Mutating an antibody Fv against an H-type lectin domain

The site on this H-type lectin domain posed a problem of mixed chemistry. Its strands and loops set greasy methionines and alanines among threonines, asparagines and charged side chains. A binder had to cover the nonpolar patches without leaving the polar groups beside them short of partners.

Target sequence: MVETDNFRCEINSALPHIEKGSIRANASTTGAMTAIKFSKAFTVAPTVALSLQDSGAAWADVTHFSANDVTTTGFNIMCKCKNASGSSLDTIKIAYIAIG

Starting Fv, heavy and light chains: VH: QVQLVQSGAEVKKPGSSVKVSCKASGGIISFYIISWVRQAPGQGLEWMGWIFQLNDKTNYAQKFQGRVIITADESSNTAYMELNSLKSEDTAVYYCAKVLFFGYEKDIEPFIEGFDIWGQGTMVTVSS VL: DIVLTQTPLSLPVSLGDQASISCRSSQSLVDSDGDNYLHWYLQKPGQSPKLLIYKASNRYSGVPDRFSGSGSGTDFTLKISRVEAEDLGVYFCSQSLQADSITFGAGTKLELK

Residues are numbered sequentially along each chain, not by an antibody scheme. All structures and binding effects here came from a predictive model, and none was measured at the bench.

The starting Fv met the site with heavy CDR-H3, flanked by CDR-H1, CDR-H2, light CDR-L2 and some framework residues. In each round a script made one mutation in the parent, the best design up to that point. A mutation was carried forward only if it improved on the parent.

Round 1. Serine went in place of heavy Gly103, a CDR-H3 residue whose backbone hydrogen-bonded to target Asn76. This was predicted to weaken binding severely. The model could no longer place the Fv with confidence. Glycine allows backbone angles that other residues resist, and the loop may have needed them to reach Asn76.

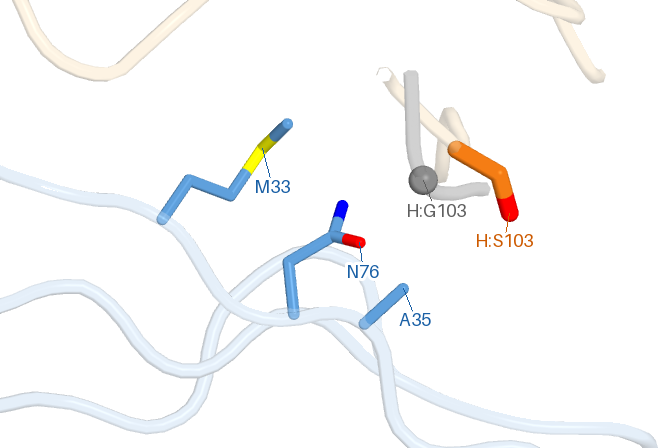
Serine in place of heavy Gly103, overlaid on the parent's pose near target Met33, Ala35 and Asn76, with the old side chain gray, the new one orange and target residues blue. The close-ups each come from a single predicted structure, whose polar contacts are dashed; the description keeps to bonds found in a majority of the models.

Round 2. Alanine was tried in place of heavy Phe101, which lay against target Met33 and Asp69 and made a backbone hydrogen bond from CDR-H3 to Asn76. The variant scored far below the parent, and no reliable complex emerged. Alanine has the same backbone groups, so the loss probably came from removing the ring that covered the methionine.

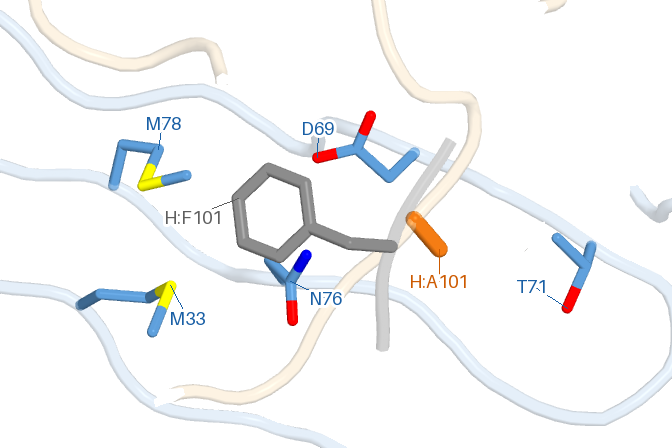
Alanine in place of heavy Phe101, set on the parent's pose beside target Met33, Asp69 and Asn76.

Round 3. The mutation was asparagine in place of heavy Leu100, a CDR-H3 side chain resting on target Asp69 and Thr71. By the model, this Fv was much less likely to bind, and its position was uncertain. Although both target residues are polar, leucine was probably covering their carbon atoms, a job poorly suited to an amide that is costly to strip of water.

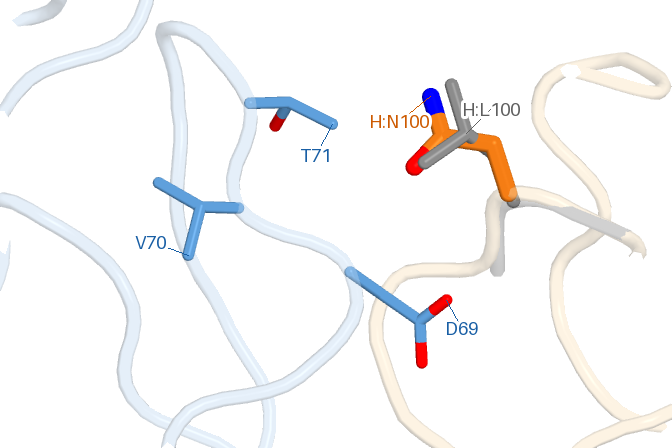
Asparagine in place of heavy Leu100, overlaid on the parent's pose by target Asp69, Val70 and Thr71.

Round 4. Histidine was put in place of heavy Phe101, the ring on target Met33 and Asp69. It was predicted to be very harmful, leaving no dependable binding geometry. A flat ring alone seemed insufficient, perhaps because imidazole is smaller and more polar than phenyl.

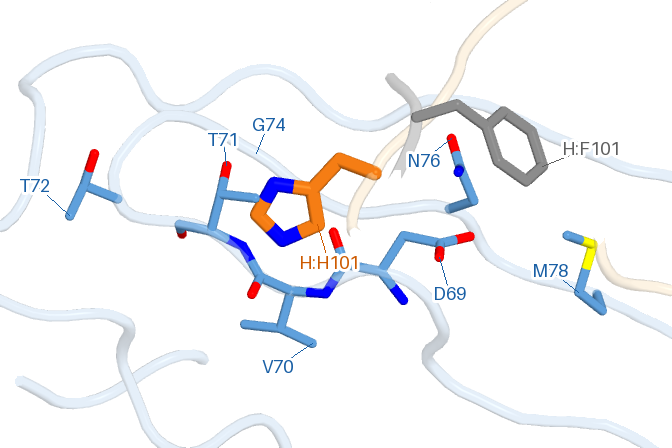
Histidine in place of heavy Phe101, shown on the parent's pose with target Asp69, Asn76 and Met78.

Round 5. Tyrosine in place of heavy Phe101 added a hydroxyl to that same ring at target Met33 and Asp69. The model predicted sharply impaired binding and did not settle on an arrangement. The spot may have offered neither room nor a partner for the hydroxyl.

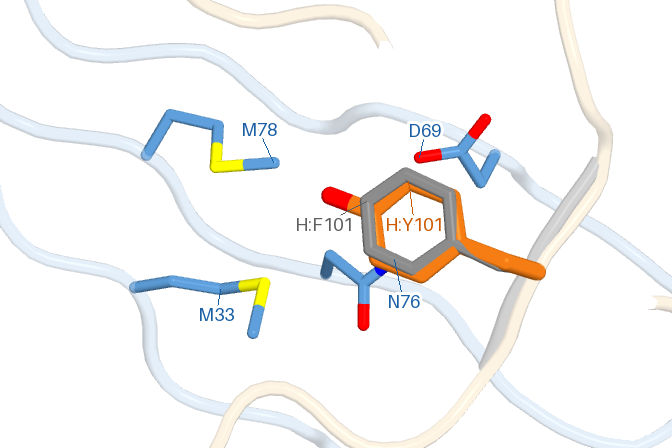
Tyrosine in place of heavy Phe101, superimposed on the parent's pose among target Met33, Asp69, Asn76 and Met78.

Round 6. In CDR-H1, histidine went in place of heavy Phe31, which leaned on target His64, Met78 and Lys80. The variant scored far below the parent and could not be docked convincingly. A methionine, a histidine face and a lysine's carbon chain can form a good seat for a nonpolar ring, and imidazole probably filled it poorly.

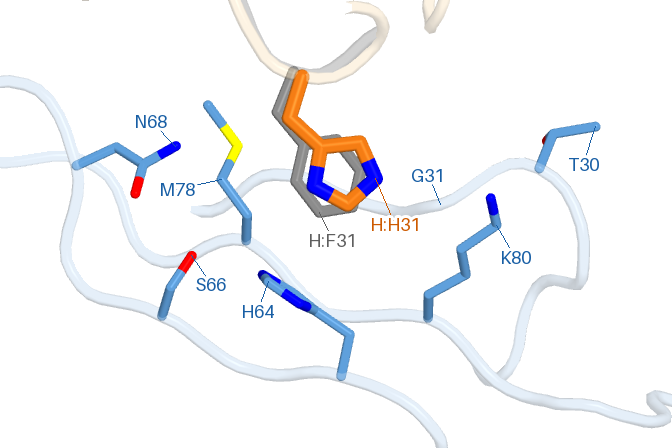
Histidine in place of heavy Phe31, overlaid on the parent's pose near target His64, Met78 and Lys80.

Round 7. Leucine was tried in place of heavy Gly103, the backbone partner of target Asn76. It was predicted to weaken binding, though less drastically than serine had. The placement was again unreliable. Since the larger side chain did less damage, simple crowding seemed a poorer explanation than a need for glycine's backbone freedom.

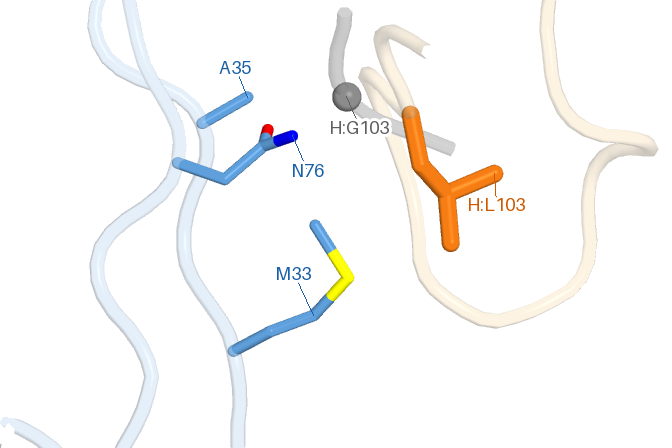
Leucine in place of heavy Gly103, with target Met33, Ala35 and Asn76.

Round 8. The mutation was tyrosine in place of heavy Phe31, the ring seated on target His64, Met78 and Lys80. The model judged binding much less likely and gave no trustworthy complex. Together with histidine, this suggested that the seat disfavored polar atoms on the ring.

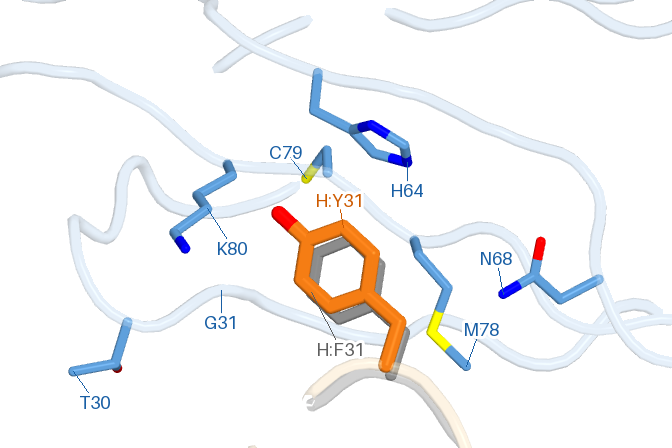
Tyrosine in place of heavy Phe31, set on the parent's pose by target His64, Met78 and Lys80.

Round 9. Isoleucine was put in place of heavy Leu100, which covered target Asp69 and Thr71. The swap was predicted to be harmless but brought no gain, so leucine stayed. Isoleucine only grazed those residues. Set against asparagine, this suggested that aliphatic character mattered more here than a close fit.

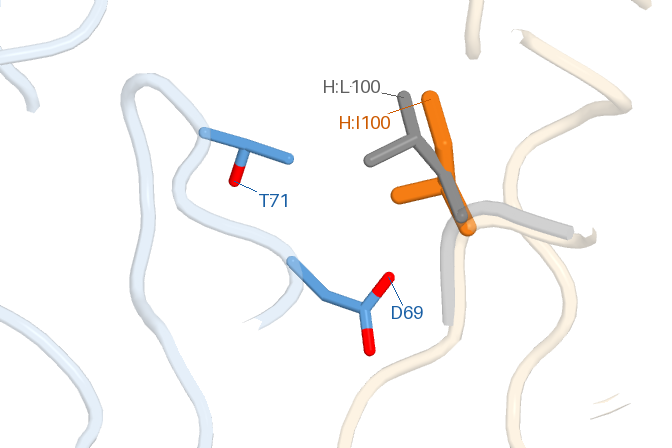
Isoleucine in place of heavy Leu100, beside target Asp69 and Thr71.

Round 10. Glutamine went in place of heavy Glu113, a CDR-H3 residue that just brushed target Thr71. This was predicted to improve binding, and the variant became the parent. Glutamine touched Thr71 just as lightly, so the contacts did not explain the gain. A neutral amide may have been easier to hold at the interface edge than a carboxylate.

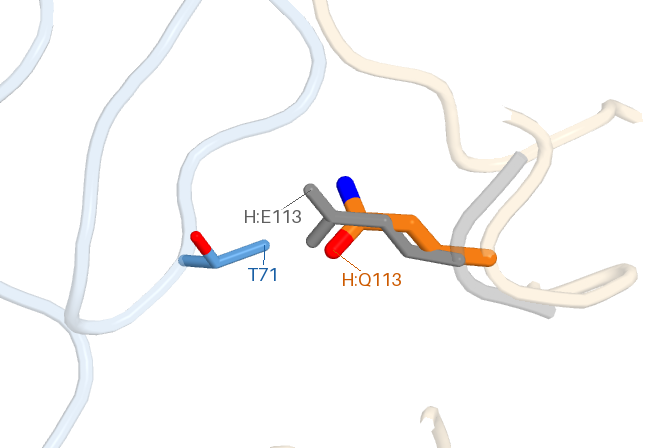
Glutamine in place of heavy Glu113, next to target Thr71.

Round 11. On the Gln113 parent, asparagine was tried in place of heavy Gly103, whose backbone bonded to target Asn76. It scored far below that parent, with no well-defined placement. Asparagine often stands in for glycine in turns, so the requirement here appeared strict, whether for flexibility or for having no side chain at all.

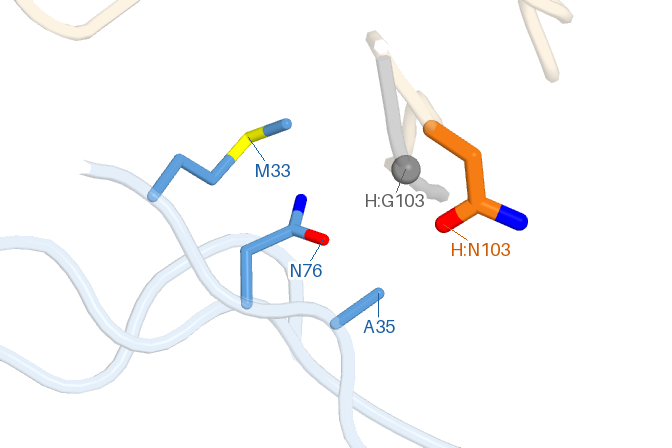
Asparagine in place of heavy Gly103, overlaid on the parent's pose near target Met33, Ala35 and Asn76.

Round 12. Valine was put in place of heavy Phe102, which spread from CDR-H3 across target Ala35, Ile36, Lys37, Gly74 and Phe75. Binding was predicted to weaken greatly, and the model lost confidence in the complex. Valine is hydrophobic too, but it was probably too short to span this broad patch.

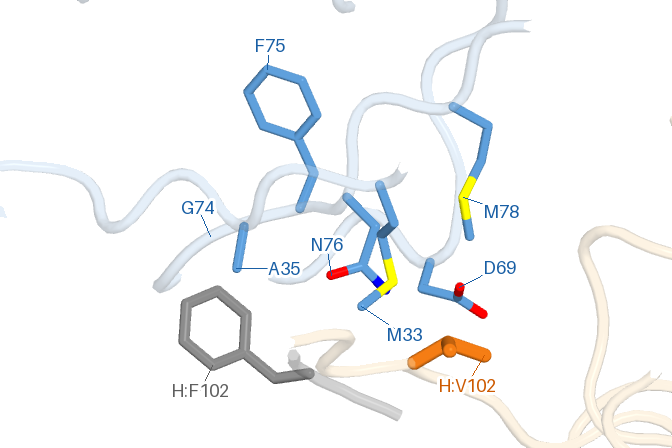
Valine in place of heavy Phe102, shown on the parent's pose with target Ala35, Gly74 and Phe75.

Round 13. Tyrosine in place of heavy Phe101, the residue on target Met33 and Asp69, was tried again, now with heavy Gln113 present. Once more it was predicted to be very harmful. This time the complex could be read: tyrosine kept the backbone bond to target Asn76 and lay against Asp69 and Asn76, but no longer against Met33. That supported the inference that this position needed a plain phenyl ring on the methionine.

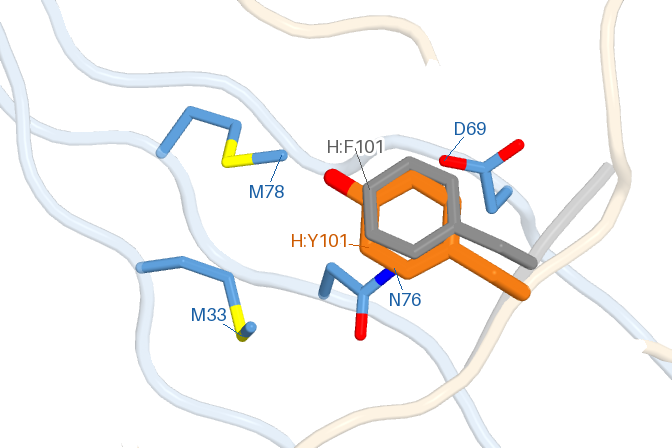
Tyrosine in place of heavy Phe101, among target Met33, Asp69, Asn76 and Met78.

Round 14. In CDR-H2, aspartate went in place of heavy Asn55, which had no persistent contact with the target. The variant was more likely to bind, by the model, and took over as parent. Aspartate found no steady partner either, and heavy Phe102 lost its contact with target Phe75. The contacts left the gain unexplained, though an effect on loop shape or longer-range electrostatics was possible.

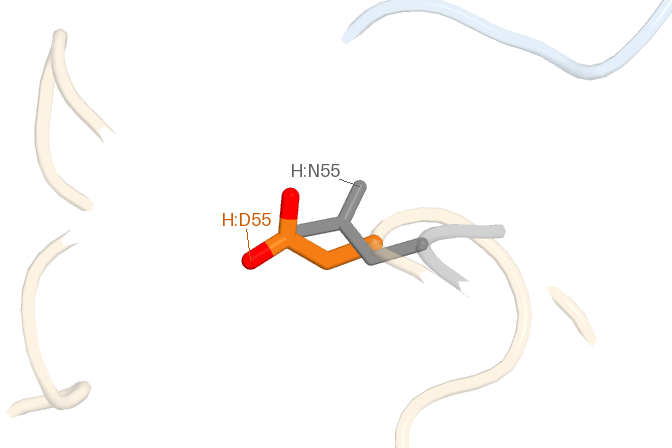
Aspartate in place of heavy Asn55, with no target residue close enough to be drawn.

Round 15. Aspartate was tried in place of light Tyr54, a framework residue that rested on target Thr71 and hydrogen-bonded to the backbone of Thr72. It was predicted to impair binding heavily. Aspartate made no lasting target contact, and heavy Phe31 also lost a contact with target Cys79. The short, charged side chain apparently could supply neither the ring's surface nor the hydroxyl's reach.

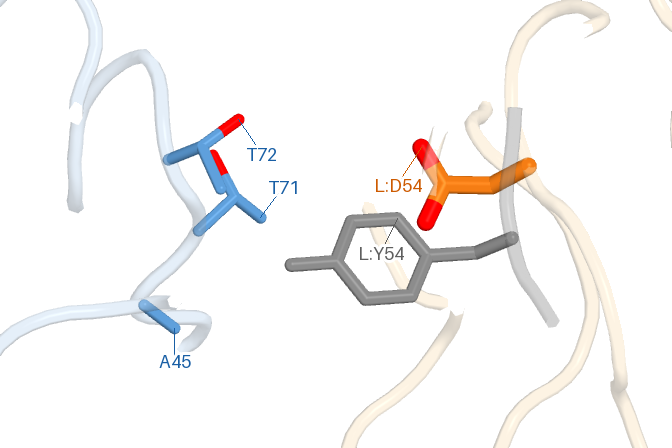
Aspartate in place of light Tyr54, with target Ala45, Thr71 and Thr72.

Round 16. The mutation was alanine in place of heavy Phe52, a CDR-H2 ring that touched target Met33 in the parent. The result scored far below the parent, and its binding geometry was unresolved. As at heavy Phe101, uncovering the methionine was a likely cause, although the ring may also have braced the neighboring loops.

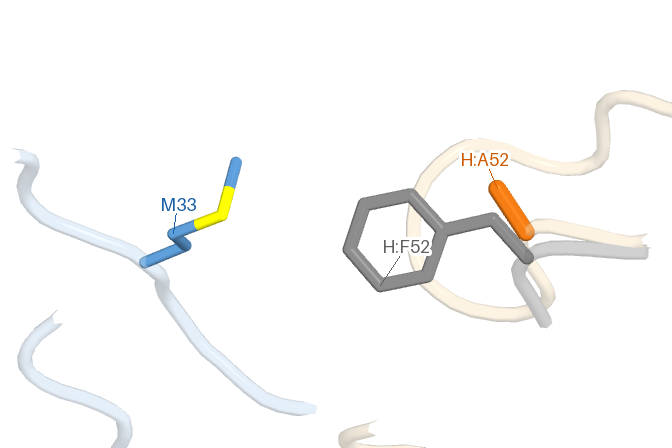
Alanine in place of heavy Phe52, overlaid on the parent's pose beside target Met33.

Round 17. Glutamate was put in place of heavy Phe111, a CDR-H3 residue with no consistent hold on the target. This was predicted to strengthen binding and was kept. Glutamate formed no stable contact either, so the reason was unclear. It may have helped to trade an unused hydrophobic ring for a well-solvated side chain, or to feel the charge of target Lys37 from a distance.

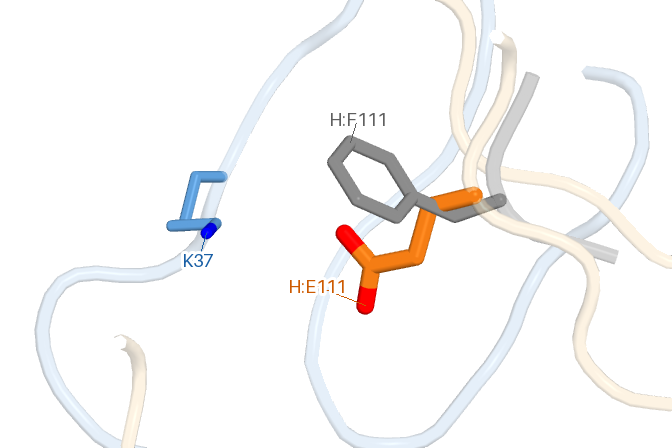
Glutamate in place of heavy Phe111, with target Lys37.

The best design carried three heavy-chain mutations: glutamine in place of Glu113, aspartate in place of Asn55 and glutamate in place of Phe111. It scored far above the starting Fv, and its interface was modelled with confidence.

Final Fv: VH: QVQLVQSGAEVKKPGSSVKVSCKASGGIISFYIISWVRQAPGQGLEWMGWIFQLDDKTNYAQKFQGRVIITADESSNTAYMELNSLKSEDTAVYYCAKVLFFGYEKDIEPEIQGFDIWGQGTMVTVSS VL: DIVLTQTPLSLPVSLGDQASISCRSSQSLVDSDGDNYLHWYLQKPGQSPKLLIYKASNRYSGVPDRFSGSGSGTDFTLKISRVEAEDLGVYFCSQSLQADSITFGAGTKLELK

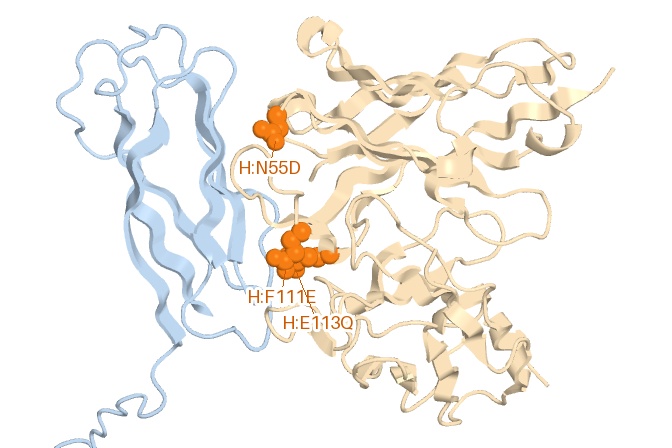
The whole final complex, with the target pale blue, the Fv pale orange and the side chains that differ from the start as orange spheres.

The predictions favored an interface carried by heavy residues 100 to 103. They called for an aliphatic leucine or isoleucine at 100 by target Asp69 and Thr71, phenylalanine at 101 on Met33, a broad ring at 102 over Ala35, Ile36 and Lys37, and glycine at 103, with the backbones of 101 and 103 bonding to Asn76. Around this core they favored heavy Phe31 on target His64, Met78 and Lys80, heavy Phe52 on Met33, and light Tyr54 at Thr71 and Thr72.

The final model also held salt bridges from heavy Glu74 to target Lys80 and from heavy Lys98 to target Asp69, and hydrogen bonds from light Lys55 and Asn58 to target Thr73 and Thr72, respectively. None of these was tested by mutation.

The model disfavored shrinking the contacting rings, adding polar atoms at heavy 31, 100 or 101, and replacing heavy Gly103. Its gains all came at positions that touched the target lightly or not at all, and they followed no single charge rule, since one removed a carboxylate and two added one. Against this target, the predictions favored preserving the nonpolar core and its backbone hydrogen bonds while tuning the polar chemistry around it.